Researcher: The target is a DUF5615 domain-containing protein from Bacteroidota. Which part of its surface does this nanobody cover?

Modeller: A mostly helical patch, with hydrophobic side chains lying among charged ones, several of them arginines. All structures and outcomes here come from computational prediction, not measurement.

Researcher: These are the sequences, each numbered sequentially, with no antibody numbering scheme.

Target: MKILLDANLSWRLVGLLADHFEDVKHVDRCGLPVPASDQQVWEWAKSNGFAILTCDEDFYHLVLQKGFPPKVVLLKLGNRRTRSIAQVLVSHAEELREFERDPNLGLLEIVS

Starting nanobody: EVQLVESGGGLVQAGGSLRLSCVASGIDISDNVLAWYRQPPGNERDWVATIFEDLTWYADSVKGRFTVSRDNAKNTLYLQMNSLEPEDTATYYCWDSDTQIWGQGTLVTVSS

Folding the sequences together gives this model.
Amino acid sequence: MKILLDANLSWRLVGLLADHFEDVKHVDRCGLPVPASDQQVWEWAKSNGFAILTCDEDFYHLVLQKGFPPKVVLLKLGNRRTRSIAQVLVSHAEELREFERDPNLGLLEIVS
Amino acid sequence: EVQLVESGGGLVQAGGSLRLSCVASGIDISDNVLAWYRQPPGNERDWVATIFEDLTWYADSVKGRFTVSRDNAKNTLYLQMNSLEPEDTATYYCWDSDTQIWGQGTLVTVSS
């Protein structure tokens, strides 16, 4: 699974997740403008075959409007430290792989 | 100039122990995502361990035998390797995710 991290998540997650997923990138470090609009992030993820990982419900609404790809993973974890977010994501890695493989699913919510 | 310098590699009998060091210069690594990788002869570089704050993760092949740690006062990353097996023979590299800089590597040879 290739993962694009939203700007509201620490770019340090790239290093923490790097060996648990096929590829991990952050919107602030992938060649997009800083800051990038939600539309720019959407089109980049679609064009490069990335799923969007975000805490921002705006991408949930984009999936409803535009469909998928890109697929969206919405984190509903509350205020969490970067290390805790990394631990939650790694613990759900198999669920994330199953989600990626399912052609009928475009949105996954992860709740803690 | 930013550099990572590994040391502590050598020839050791199976069942033995080694401690690798990676000294950073030109950067402060206290808050960085740091990792050890290894490259067995004729193979690709494999992930070994990651440390961020007090979070440590290990590849399944080294869990329970290897311990990653750091000493922020010495700006140094460590890998304690116990119960070494011939399959652990590799050049070991430290990596700083924040700067994406690699060390030069230190060779570990485990004889049967």
């Amino acid at each position: 699974m290739k993962i694009l991290l939203d700007a509201n998540l620490s770019w340090r997650l790239v290093g923490l997740l790097a060996d648990h997923f096929e590829d991990v990138k952050h919107v602030d470090r992938c060649g997009l403008p800083v800051p990038a609009s939600d539309q720019q992030v959407w089109e980049w993820a679609k064009s490069n075959g990335f799923a969007i990982l975000t805490c921002d419900e705006d991408f949930y609404h984009l999936v409803l409007q535009k469909g998928f790809p890109p697929k969206v993973v919405l984190l509903k974890l509350g205020n969490r430290r970067t290390r805790s977010i990394a631990q939650v994501l790694v613990s759900h890695a198999e669920e994330l792989r199953e989600f990626e493989r399912d052609p009928n699913l475009g949105l996954l919510e992860i709740v803690s | 100039e930013v550099q990572l310098v590994e040391s502590g590699g050598g020839l050791v009998q199976a069942g033995g122990s080694l401690r690798l060091s990676c000294v950073a210069s030109g950067i402060d690594i206290s808050d960085n995502v740091l990792a050890w990788y290894r490259q067995p002869p004729g193979n690709e570089r494999d992930w070994v361990a990651t440390i961020f704050e007090d979070l440590t993760w290990y590849a399944d092949s080294v869990k329970g035998r290897f311990t990653v740690s750091r000493d922020n006062a010495k700006n140094t990353l460590y890998l304690q390797m116990n119960s070494l097996e011939p399959e652990d023979t590799a050049t070991y590299y430290c990596w700083d995710s924040d700067t994406q800089i690699w060390g030069q590597g230190t060779l570990v040879t485990v004889s049967s």

How do they meet?

Modeller: In the binder's CDR1 loop, D31 makes a backbone hydrogen bond to target R12, and V33 rests on R12, G15 and L16. Framework residues Y37 and W47 meet target D19. In CDR2, F52 lies against target R12, L16, T82 and R83, E53 and D54 form salt bridges with R81 and R83 respectively, and L55 and W57 cover the area around Q87. In CDR3, D98 touches target W11 and pairs with R12.

Researcher: Each round substitutes a binder residue in the best design so far and is judged against that design. What does W57F do?

Modeller: It is predicted to boost binding and is carried forward. Tryptophan spreads over target L16, H20, A86, Q87 and V90, whereas phenylalanine keeps H20, A86 and V90. The binder's W47 also gains contact with H20. The smaller ring may let its neighbors settle more comfortably against the target.

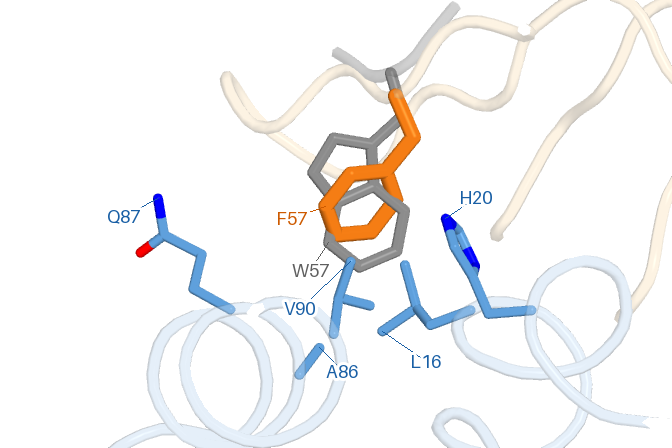
W57F beside target L16, H20, A86, Q87 and V90, with the old side chain gray, the new one orange and target residues blue. In every panel, a dashed line is a polar contact in that particular model; a bond that most other predictions lack is treated as absent in the text.

Researcher: What about D54N, in the same loop?

Modeller: Predicted affinity is far lower, so D54 stays. Aspartate forms a salt bridge with target R83, and with asparagine the binder has no reliable placement. The two side chains are similar in shape, which suggests that the negative charge is what matters.

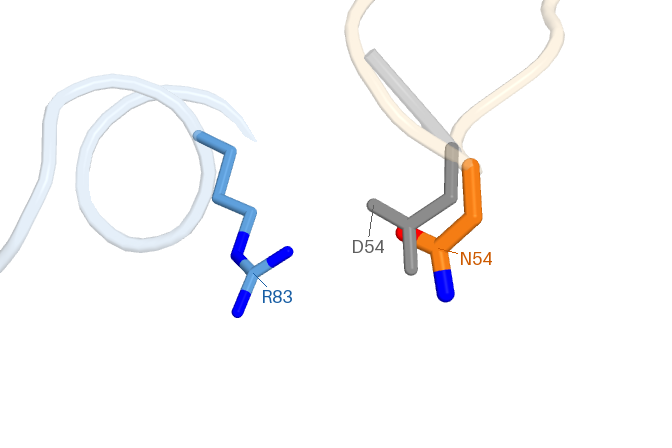
D54N with target R83.

Researcher: And its neighbor, with L55F?

Modeller: That variant is a much poorer predicted binder and is dropped. Leucine nestles against target R83 and Q87, while the phenylalanine variant yields no trustworthy arrangement. A larger, rigid ring may not fit there, though that is only an inference.

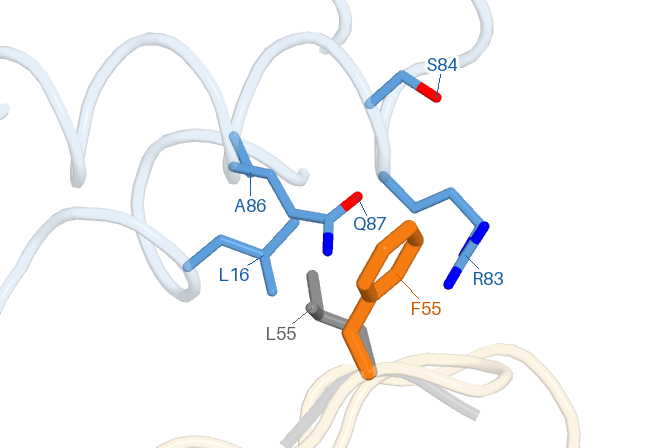
L55F, laid onto the earlier design's pose, near target L16, R83, S84, A86 and Q87.

Researcher: How does D28T fare in CDR1?

Modeller: Predicted binding is essentially unchanged, and D28 remains. Neither aspartate nor threonine makes lasting contact with the target, which probably explains why removing this charge matters so little.

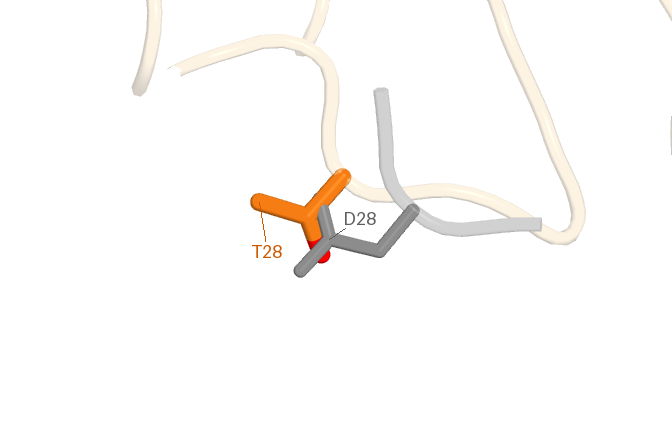
D28T, with no target residue close enough to draw.

Researcher: What happens with T99N in CDR3?

Modeller: It outperforms in silico and joins W57F in the best design so far. Neither side chain engages the target consistently. Elsewhere, the binder's F57 picks up contact with target Q87, but the contacts offer no direct explanation for the gain.

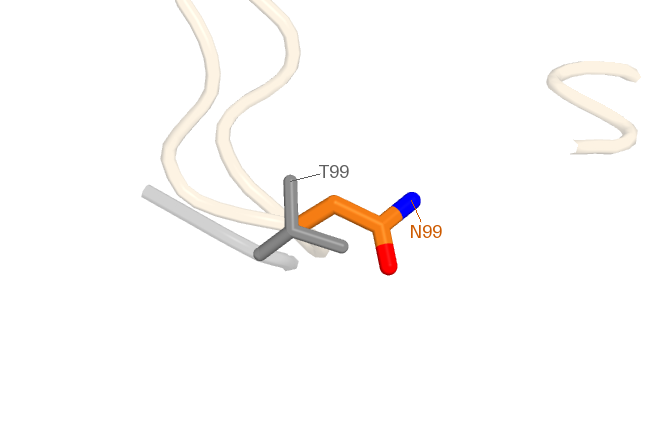
T99N, with no target residue near enough to show.

Researcher: Next door, what does D98E do?

Modeller: It is computed to be strongly unfavorable, so aspartate stays. Both acids touch target W11 and R12 and form a salt bridge with R12. However, the binder's F52 loses target T82, and F57 loses Q87. Perhaps the longer glutamate keeps its bridge only by shifting the binder.

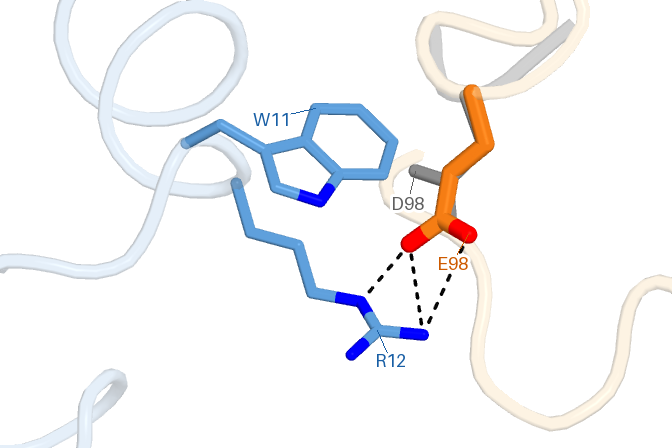
D98E with target W11 and R12.

Researcher: And S97F, also in CDR3?

Modeller: This makes a better predicted binder and is kept. Serine only grazes target G15, but phenylalanine lies across W11, R12, V14 and G15. Glycine has no side chain, so it plausibly leaves room for a flat ring to bury hydrophobic surface. The binder's E53 also gains a salt bridge with target R81, while F57 lets go of Q87 and D98 of W11.

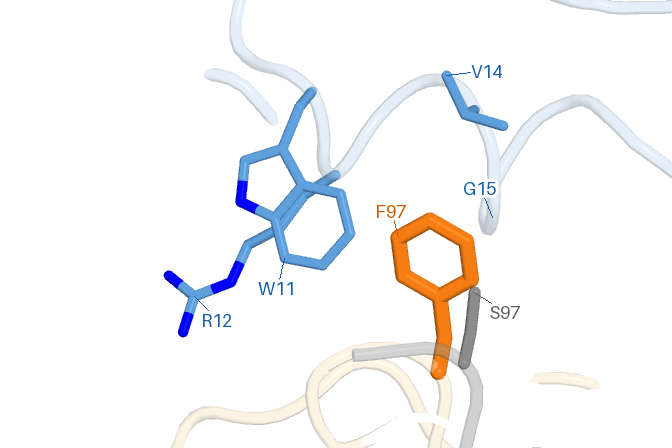
S97F with target W11, R12, V14 and G15.

Researcher: With F97 in place, what is the effect of D98S?

Modeller: It is predicted to diminish binding and is not adopted. Aspartate rests against target R12 and pairs with its positive charge. The short, neutral serine holds no stable contact, so the lost salt bridge is the likely cost.

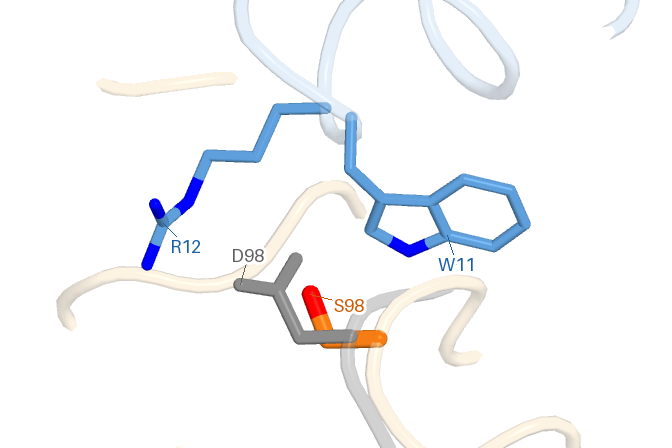
D98S near target W11 and R12.

Researcher: How does F57N compare?

Modeller: It underperforms by a wide margin in silico, so F57 stays. The ring covers target H20, A86 and V90, whereas asparagine merely brushes H20 and V90. The binder's Y37 also stops packing against target D19, although D98 regains W11. A small polar group seems a poor cover for this largely nonpolar spot.

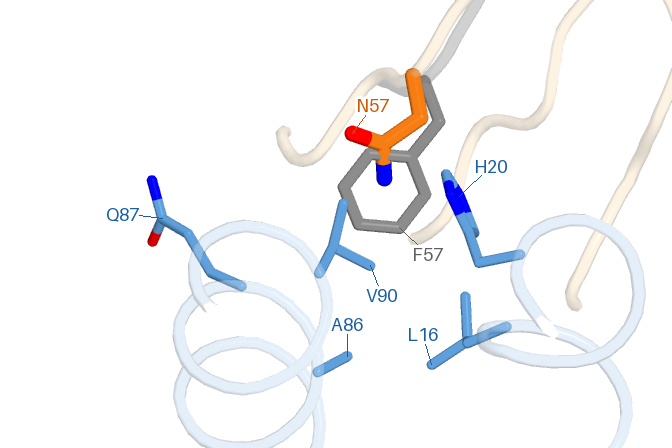
F57N with target L16, H20, A86, Q87 and V90.

Researcher: What about T50R in CDR2?

Modeller: Predicted affinity is lower, and threonine is retained. It hardly reaches target L16 and D19. Arginine leans on L16, hydrogen bonds to that residue's backbone and to H20, and forms a salt bridge with D19, while the binder's E53 loses its packing against target R83. The added contacts do not explain the decline. Burying a bulky charged group may cost more than they return.

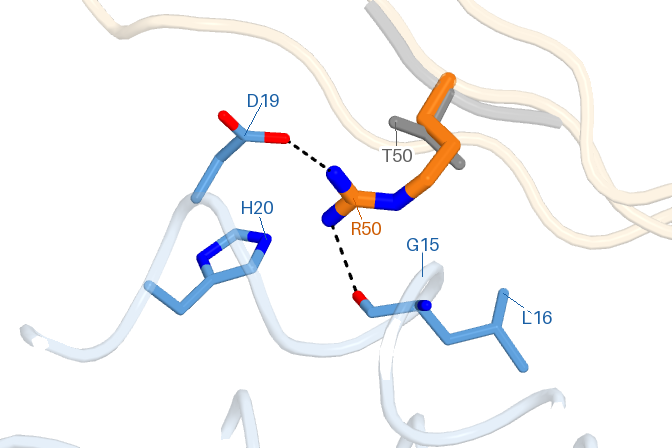
T50R with target G15, L16, D19 and H20.

Researcher: What does F97L do?

Modeller: It is predicted to diminish binding sharply, so F97 stays. Leucine keeps target W11 and G15 but gives up R12 and V14. The binder also loses D31's backbone hydrogen bond to target R12, V33's contact with G15 and Y37's packing against D19. Hydrophobicity alone appears insufficient, and the broad ring may help seat the surrounding residues.

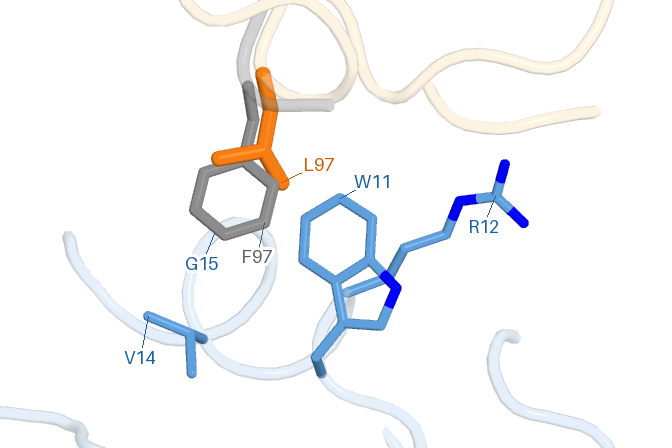
F97L with target W11, R12, V14 and G15.

Researcher: And D98Y?

Modeller: The result is a far poorer predicted binder, which is set aside. Tyrosine touches target W11 and makes a backbone hydrogen bond with R29, but aspartate's packing and salt bridge with R12 are gone. The new contacts apparently cannot replace them.

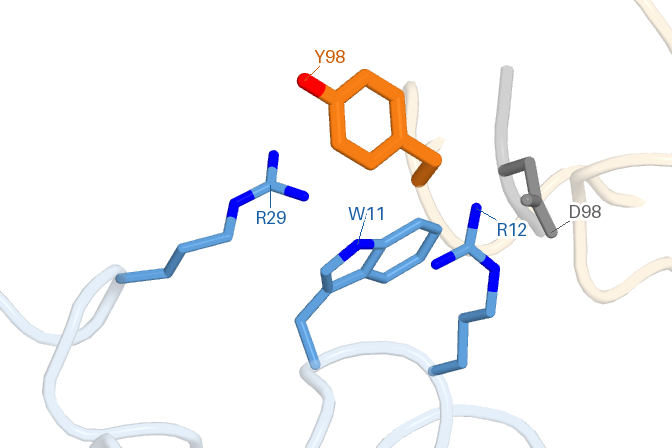
D98Y with target W11, R12 and R29.

Researcher: How does F52Y turn out in CDR2?

Modeller: It performs about equally in silico, so F52 is left in place. Either ring sits against target R12, L16, T82 and R83. The added hydroxyl seems to be tolerated without contributing anything.

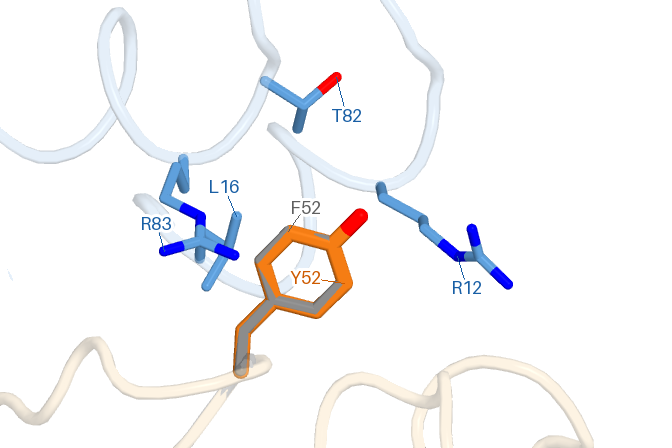
F52Y with target R12, L16, T82 and R83.

Researcher: What is the outcome of D98P?

Modeller: It is computed to be highly unfavorable, and D98 stays. Proline touches target W11 in place of R12, cannot form a salt bridge and may also constrain the loop. Together with the glutamate, serine and tyrosine results, this suggests that the position needs both a negative charge and aspartate's short reach.

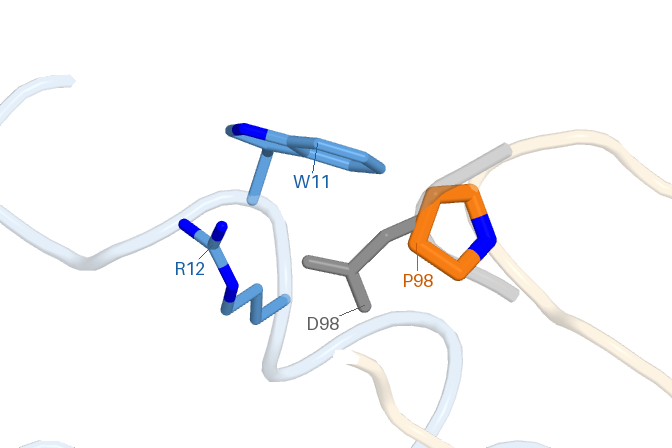
D98P with target W11 and R12.

Researcher: What about F57Y?

Modeller: Predicted affinity is much lower, so phenylalanine remains. Tyrosine still meets target H20 and V90 but loses A86. Unlike at binder position 52, there may be no comfortable place for a hydroxyl against this nonpolar surface.

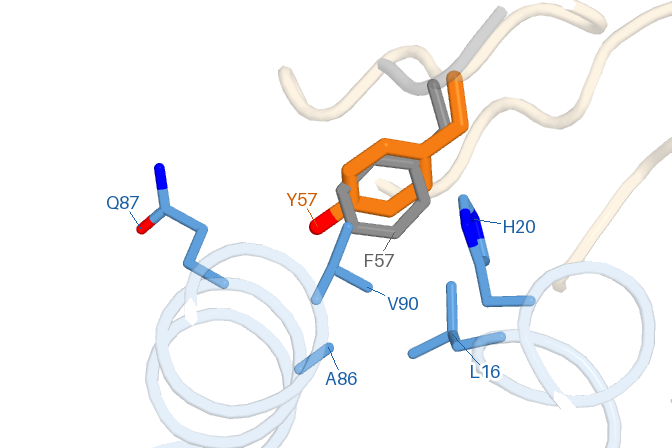
F57Y with target L16, H20, A86, Q87 and V90.

Researcher: And E53Y, in that same loop?

Modeller: It underperforms in silico and is not kept. Glutamate forms salt bridges with target R81 and R83 and also lies against R83. Tyrosine preserves only that packing, while the binder's D98 regains target W11. Losing the charge pairing probably accounts for the drop.

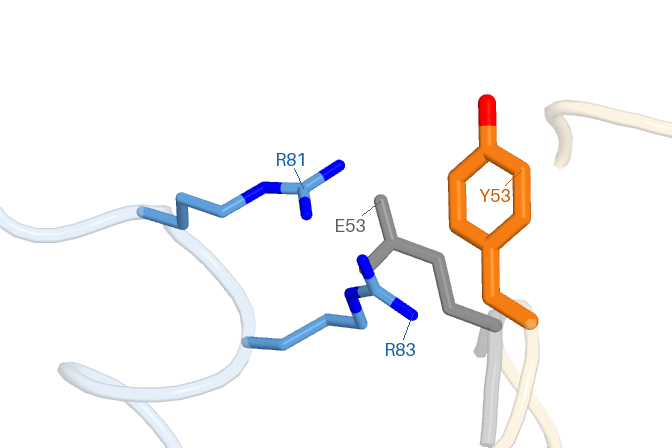
E53Y with target R81 and R83.

Researcher: What happens with V33A in CDR1?

Modeller: The substitution is predicted to diminish binding greatly, so V33 stays. Valine fits against target R12, G15 and L16, and with alanine no dependable binding position emerges. Trimming the branched side chain may leave a gap in the middle of the interface.

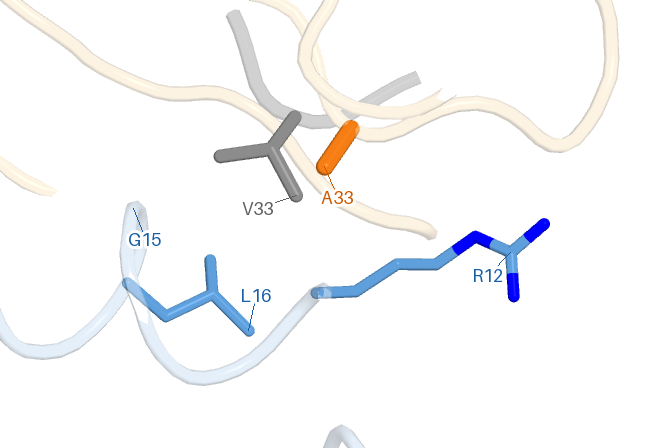
V33A with target R12, G15 and L16.

Researcher: How does F57W, which restores the original residue, fare in this design?

Modeller: It gives a poorer predicted binder, and F57 is retained. Tryptophan adds target L16 and Q87 to the H20, A86 and V90 that phenylalanine covers. Meanwhile, the binder's F52 loses target T82 and L55 loses R83. As in the first round, the larger ring touches more but seems to hinder its neighbors.

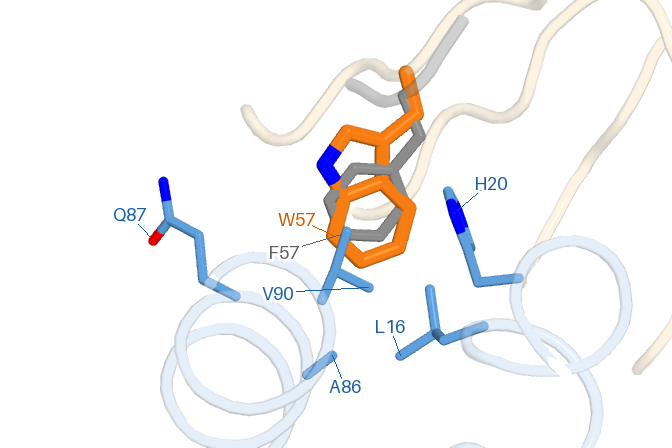
F57W with target L16, H20, A86, Q87 and V90.

Researcher: Which design comes out best overall?

Modeller: The one carrying W57F, S97F and T99N. Its interface is modelled with confidence, and its predicted affinity is far higher than that of the starting nanobody.

Final nanobody: EVQLVESGGGLVQAGGSLRLSCVASGIDISDNVLAWYRQPPGNERDWVATIFEDLTFYADSVKGRFTVSRDNAKNTLYLQMNSLEPEDTATYYCWDFDNQIWGQGTLVTVSS

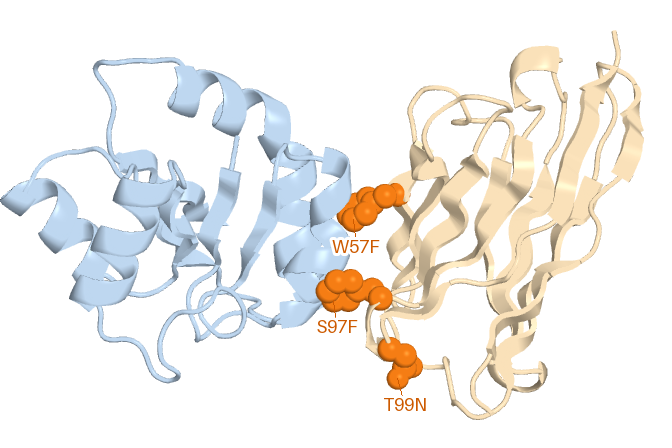
The whole final complex, with the target pale blue, the binder pale orange and the side chains changed by W57F, S97F and T99N as orange spheres.

Researcher: So what does this target want from a binder?

Modeller: The predictions favor acids facing its arginines: binder E53 for target R81 and R83, D54 for R83, and specifically aspartate at 98 for R12. They also favor closely fitted hydrophobic groups. These are phenylalanine at binder position 97 over target W11, R12, V14 and G15, phenylalanine at 57 over H20, A86 and V90, valine at 33 and leucine at 55. Position 52 accepts phenylalanine or tyrosine, and asparagine is preferred to threonine at 99 for reasons that remain unclear. The binder's D31, Y37 and W47 contribute contacts but were never varied.

The predictions argue against neutralizing those acids, lengthening D98, shrinking V33 or F97, enlarging L55, putting arginine at 50, or making F57 larger or more polar. On this surface, they favor matching charge and shape over simply adding contacts.